# Nanobody mutations at a basic site on a streptococcal MerR family regulator

This site on a MerR family transcriptional regulator from Streptococcus presents long, positively charged side chains among aromatic and polar ones. A binder has to compensate for any charge it shields from water while fitting the less polar surface nearby. The binder here is a nanobody, numbered sequentially along its chain. All structures and binding effects below are computed predictions, not experimental results.

Target sequence, possibly a single domain: MDKYTLQKHISLRIRYLRKQKKMTQWELNKKANLGINYIYNIENKNLNIKLETLEKIIIALEVAEAEFFNFLNQEADSEITKTFEQISELPISKRRKLLDAINLILETLEQ

Starting nanobody: QVQLQESGGGLVQAGGSLRLSCAASGRTFSKYDVGWYRQAPGKERELVATILNNNIALYADSVRGRFTIARDNAKNTVYLQMNSLNPEDTAVYYCNAEYYLPRSGPSLDYWGQGTQVTVSS

Predicted starting complex, target first:
């Protein structure tokens, strides 16, 4: 099911988000304050990425870390995801009541 | 220099299908990332799908499972098969090609003029 390494997935995610933001490799490289051709090497040569460097790239892409790593959850049930999005739109008091009820139901099912 | 020509747009009823084509002239497409972007009235242009120079396809969440991007290097053409269309897919669709020059500064990219897709309910 997951036929790529984590490093490959990260390189593909950088490439996707960079294109979504309509940035060239050079523009992202400059914005993240990286050495010459760093983004090219990540995307085309599968360059090994330090966590510190990845953090700079995520900041330069202007996405939250949760959004950047959303590719790890791509196989989540889309119906469940859609339901949670609907729940997140509720006022905080109703949301808490609903989540408490769901958790109680889940405890019953675990028996 | 690369010139891009989109075709295949038009009017279609909801639930229907269309196939967009992006044909390149001037240079071979095989080493390019080629993608489709769309712009609905009053909205920013957004990425729909891209097929990378190594033939890996990437999709926006809103179209995954409904759209398929494919490259035909023999015809120097990239296709976007759009199935299960809904009115929210109505937009001008633009082809984009991006080429990586490892020793150059900015990447080179090229845009087509766009093709209208209209999905009626």
């Amino acid at each position: 099911m997951d036929k790529y390494t984590l490093q490959k997935h990260i390189s593909l995610r950088i490439r996707y988000l960079r294109k979504q933001k309509k940035m060239t490799q050079w523009e992202l490289n400059k914005k993240a304050n990286l050495g010459i051709n760093y983004i090219y090497n990540i995307e085309n040569k599968n360059l090994n990425i330090k966590l510190e460097t990845l953090e700079k790239i995520i900041i330069a892409l202007e996405v939250a870390e949760a959004e950047f790593f959303n590719f790890l959850n791509q196989e989540a049930d889309s119906e469940i995801t859609k339901t949670f999005e609907q729940i997140s739109e509720l006022p905080i008091s109703k949301r808490r009541k609903l989540l408490d009820a769901i958790n109680l139901i889940l405890e019953t099912l675990e028996q | 220099q690369v010139q891009l020509q989109e075709s295949g747009g038009g009017l279609v009823q909801a639930g229907g299908s269309l196939r967009l084509s992006c044909a390149a002239s001037g240079r071979t497409f095989s080493k390019y990332d080629v993608g489709w972007y769309r712009q609905a009235p009053g909205k920013e242009r957004e990425l729909v799908a891209t097929i990378l120079n190594n033939n890996i396809a990437l999709y926006a969440d809103s179209v995954r499972g409904r759209f398929t991007i494919a490259r035909d290097n023999a015809k120097n053409t990239v296709y976007l098969q759009m199935n299960s269309l809904n009115p929210e897919d109505t937009a001008v669709y633009y082809c984009n090609a991006e080429y990586y020059l490892p020793r150059s500064g900015p990447s080179l990219d090229y845009w087509g003029q766009g093709t209208q897709v209209t999905v009626s309910s």

The target's helical R15, R18 and K19 form a basic cluster, flanked by Y16, Q25, W26 and Y40. Each step is compared with the current lead, initially the starting nanobody. Mutations always refer to the binder.

## Step 1: P102->L

P102, in CDR3, packs against target Y40. With leucine, the predicted effect is negative. L102 still touches Y40, so the contacts do not explain the decline, although proline's rigidity may help shape the loop.

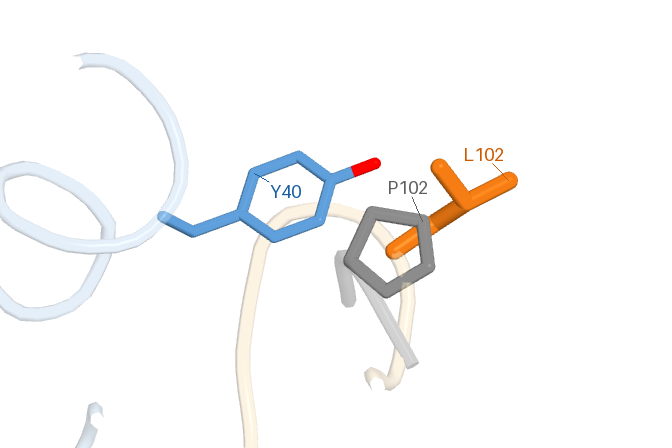
P102->L beside target Y40, with the old side chain gray, the new one orange and target residues blue. These views use one predicted model apiece and draw its polar contacts as dashes; the text follows the consensus of the predictions, so the two can differ.

## Step 2: L58->R + Y100->W + S107->K

L58 in CDR2 rests on target Y16. In CDR3, Y100 hydrogen-bonds to target R18 and K19 and lies against Q25 and Y40, while S107 touches target T24. The combination is predicted to diminish binding sharply. No reliable complex emerges. Added positive charge near a basic site and loss of the tyrosine hydroxyl are both plausible causes.

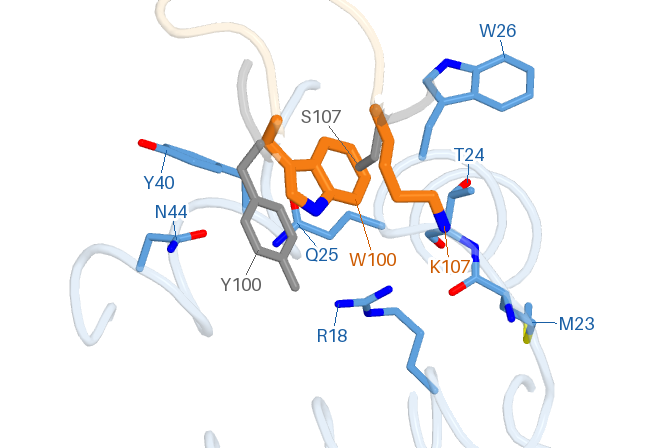
Y100->W and S107->K overlaid on the earlier pose, near target R18, T24, Q25 and Y40.

## Step 3: L52->I + S107->R

L52 in CDR2 packs against target R15, and S107 against target T24. The predicted effect is strongly negative, and the nanobody's placement becomes uncertain. Arginine may be too large or too positive here, or isoleucine's branching may fit poorly; the pair cannot separate these explanations.

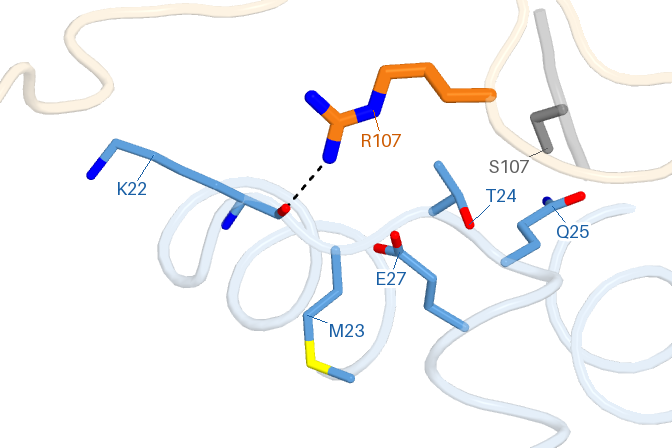
S107->R near target K22, T24 and Q25.

## Step 4: Y99->G + D109->N

Neither CDR3 residue makes a steady target contact. The pair is predicted to boost binding and enters the current lead. G99 remains out of contact, N109 grazes target T24, and framework R64 loses its hydrogen bond to target Q74. These contacts do not account for the gain, which may come from altered loop conformation.

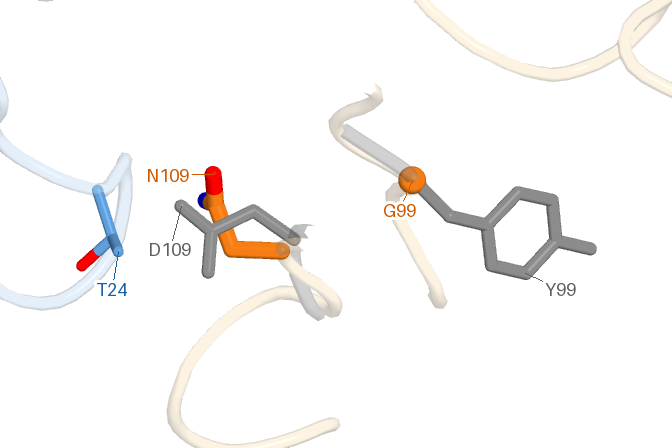
Y99->G and D109->N with target T24.

## Step 5: D33->H + G105->Y + S107->H

D33 in CDR1 forms salt bridges with target R15 and K19. In CDR3, G105 brushes target W26, and S107 lightly touches target T24 and Q25. Predicted binding falls steeply, with no dependable pose. Removing the carboxylate could be responsible, as could crowding from rings at two formerly small positions.

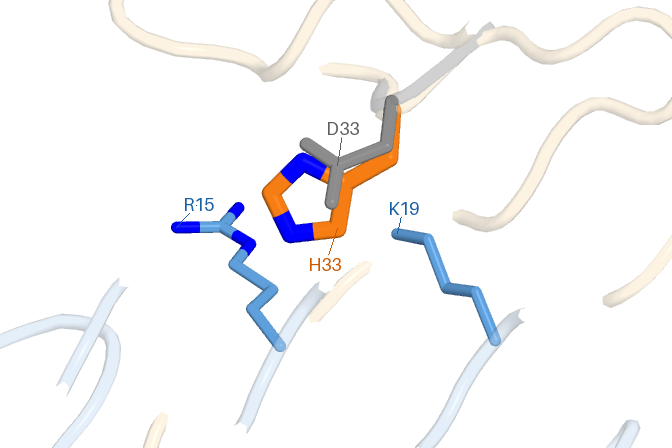
D33->H overlaid on the earlier pose, beside target R15 and K19.

## Step 6: D33->E + L52->I + E98->D

D33 pairs with target R15 and K19, L52 lies against R15, and E98 in CDR3 forms salt bridges with target R18 and K19. These conservative mutations have a large negative predicted effect. The complex cannot be placed with confidence. Since every charge is retained, side-chain geometry probably matters, though no single mutation can be blamed.

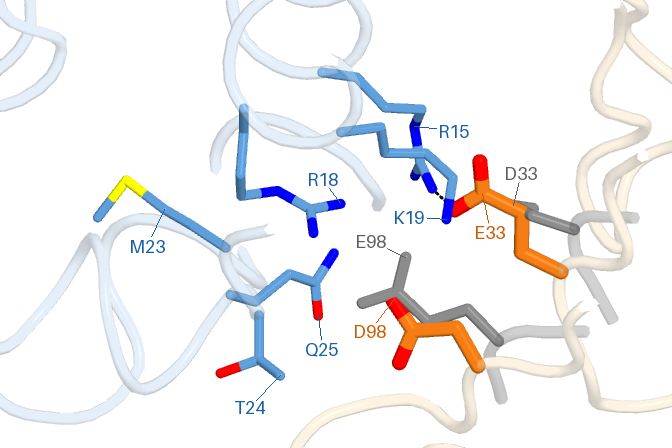
D33->E and E98->D near target R15, R18 and K19.

## Step 7: N53->Q + N54->W

In CDR2, N53 hydrogen-bonds to target R15, and N54 just reaches target K8. The predicted effect is roughly neutral, so the current lead stays. Q53 only skims target R15 and N44, while W54 packs against both, and binder Y100 gains contact with R15. The added packing may offset the lost hydrogen bond.

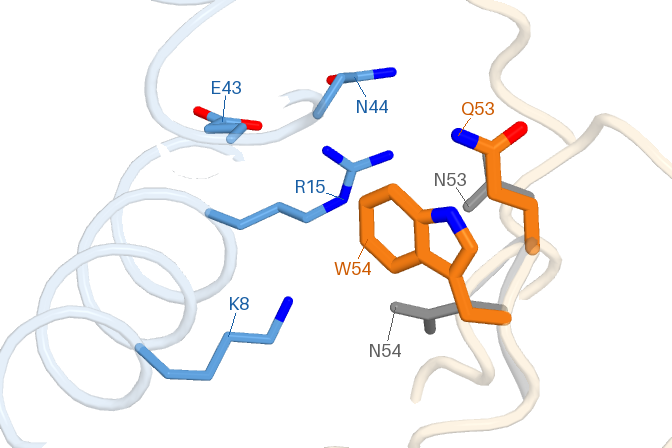
N53->Q and N54->W near target K8, R15 and N44.

## Step 8: D33->N

This mutation replaces the carboxylate that bridges target R15 and K19 with an amide of similar size. It is predicted to diminish binding greatly. No credible pose remains. Because shape changes so little, the negative charge appears essential, which could also explain the result with histidine in step 5.

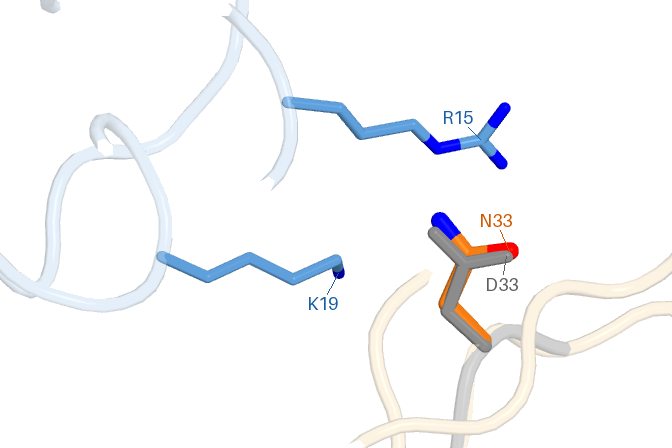
D33->N overlaid on the earlier pose, beside target R15 and K19.

## Step 9: T28->G + L101->D + P106->T

T28 in CDR1 and L101 in CDR3 have no persistent target contacts, while P106 in CDR3 rests on target W26. The predicted effect is positive, and all three join the current lead. None of the new residues steadily touches the target. However, binder Y100 now packs against target W26 and N37 and hydrogen-bonds to N37. The loop may have resettled around this tyrosine, but the responsible mutation is not isolated.

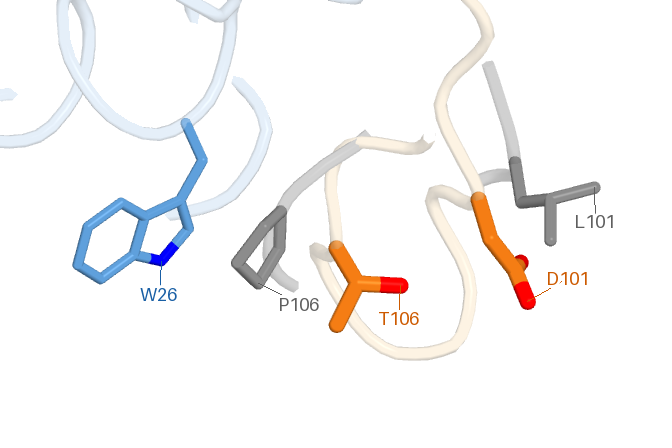
P106->T and L101->D with target W26.

## Step 10: L52->R + N53->Y + I56->Y

In CDR2, L52 packs against target R15, N53 hydrogen-bonds to it, and I56 sits on target Y4 and L12. A large drop in binding is predicted. The variant has no well-defined placement. R52 would put a positive charge beside target R15, and the tyrosines could overcrowd this edge of the interface.

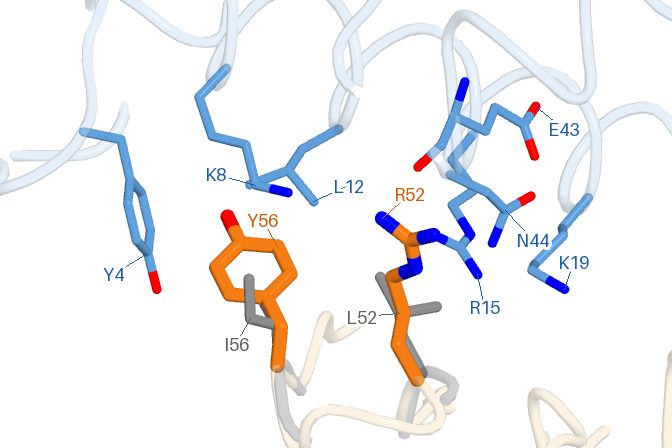
L52->R and I56->Y overlaid on the earlier pose, near target Y4, L12 and R15.

## Step 11: Y100->T + P102->R

Y100 lies against target Q25, W26, N37 and Y40 and hydrogen-bonds to N37. P102 touches target Y40, and its backbone also bonds to N37. Together the mutations are predicted to diminish binding. T100 keeps Q25 and Y40, adding a hydrogen bond to Q25, and R102 keeps Y40. Both bonds to N37 disappear, as does the bond from binder S107 to the target W26 backbone. Threonine is probably too small to replace the ring, and losing proline may also contribute.

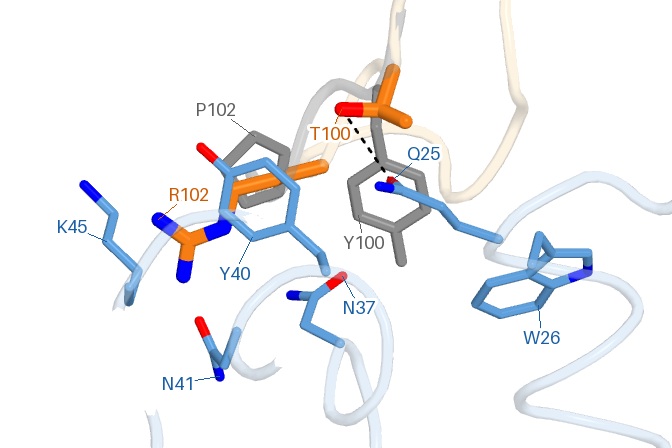
Y100->T and P102->R near target Q25, W26, N37 and Y40.

## Step 12: E98->W

E98 supplies salt bridges to target R18 and K19. For tryptophan, the predicted effect is severely negative. No trustworthy complex is obtained. A bulky neutral ring probably crowds the basic cluster while leaving its charge uncompensated.

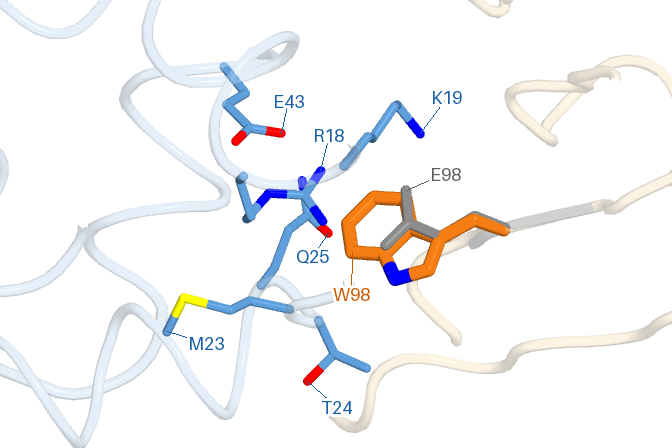
E98->W overlaid on the earlier pose, near target R18, K19 and Q25.

## Step 13: I56->L + Y100->I + S107->A

I56 touches target Y4 and L12, and Y100 spans target Q25, W26, N37 and Y40. S107 hydrogen-bonds to target T24 and the W26 backbone. The set is predicted to diminish binding substantially. L56 preserves its contacts, but I100 retains only Y40, and A107 touches T24 without hydrogen bonding. Binder L47 also loses target K19 and Q20, and binder N53 its bond to target R15. Removing the ring and both hydroxyls may loosen the wider interface.

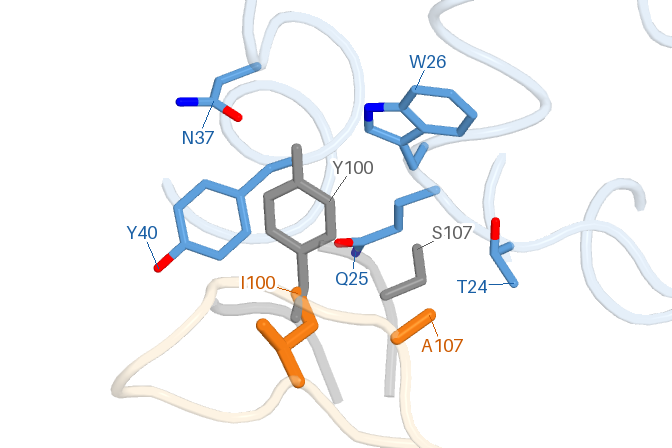
Y100->I and S107->A near target T24, Q25, W26, N37 and Y40.

## Step 14: T50->Q

T50 in CDR2 packs against target K19. Glutamine has a strongly negative predicted effect, leaving the binding arrangement unresolved. Binder D33, L47 and E98 also surround this lysine, so there may be no room for a longer side chain.

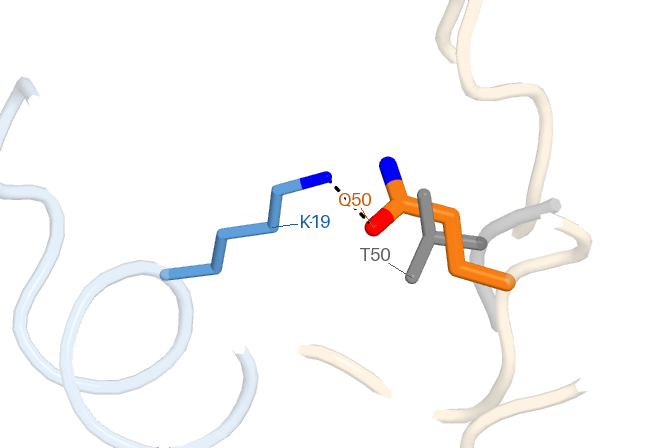
T50->Q beside target K19.

## Step 15: D101->L

D101 has no steady target contact, and this mutation restores the original leucine. Predicted binding is essentially unchanged, and the current lead keeps aspartate. L101 likewise stays clear of the target. The gain in step 9 therefore probably comes from T28->G, P106->T or both.

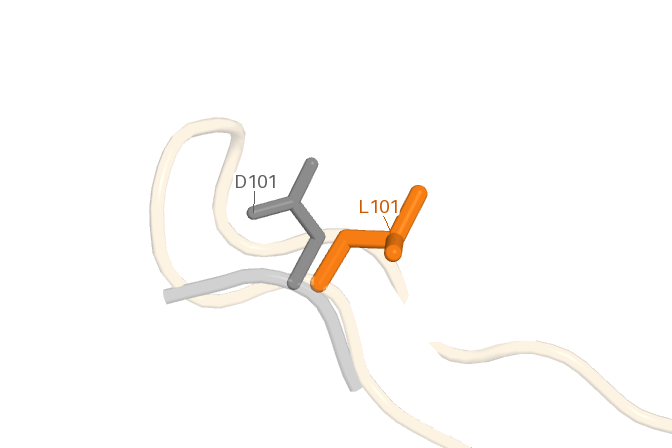
D101->L, with no target residue close enough to draw.

## Step 16: E98->D

E98 pairs with target R18 and K19, and aspartate shortens it by one carbon. The mutation is predicted to boost binding and is kept. D98 retains the salt bridges, framework Y37 gains packing against target K19, and binder S107 adds a hydrogen bond to the target Q25 backbone. The shorter acid may permit a closer fit, despite binder D33 now lying near the like charge of target E43. The loss in step 6 thus more likely reflects D33->E or L52->I, although that step used an earlier lead.

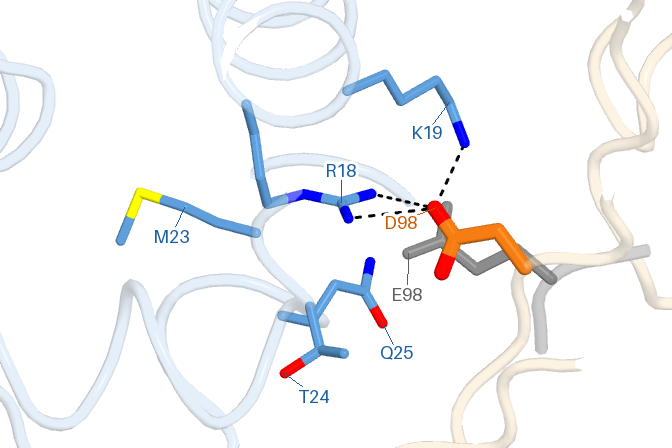
E98->D near target R18, K19 and Q25.

## The resulting design

The best design carries T28->G + E98->D + Y99->G + L101->D + P106->T + D109->N. It has a confidently modelled interface and is predicted to bind far better than the starting nanobody.

Final nanobody: QVQLQESGGGLVQAGGSLRLSCAASGRGFSKYDVGWYRQAPGKERELVATILNNNIALYADSVRGRFTIARDNAKNTVYLQMNSLNPEDTAVYYCNADGYDPRSGTSLNYWGQGTQVTVSS

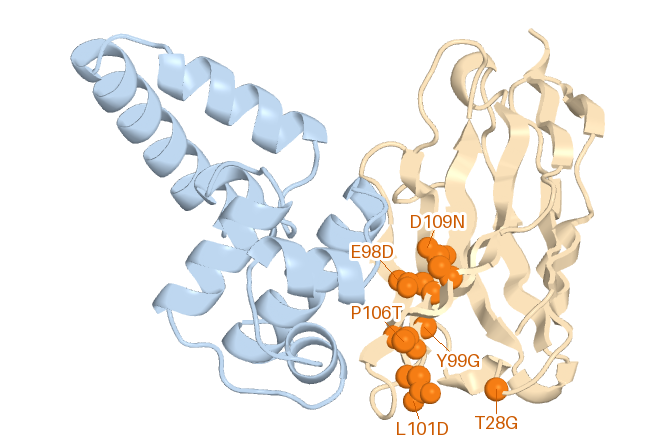
The whole final complex, with the target pale blue, the binder pale orange and side chains that differ from the start as orange spheres.

## What the predictions favor

The predictions favor short acids at binder positions 33 and 98, paired with target R15, R18 and K19, and a compact T50 beside K19. In CDR3 they favor tyrosine at 100 across target Q25, W26, N37 and Y40, proline at 102 against Y40, and a small hydroxyl at 107 near target T24. The evidence for Y100 and S107 comes only from combined mutations.

Binder L47, L52, I56 and L58 provide hydrophobic packing along target Y4, L12, R15, Y16, K19 and Q20, while framework Y37 and R45 hydrogen-bond to target K19 and K22. Binder position 101 accepts aspartate or leucine, and other residues with little target contact can offer gains, possibly through loop shape.

The predictions argue against neutralizing either central acid, enlarging position 50 and, less conclusively, adding bulk or positive charge at 52 or 107.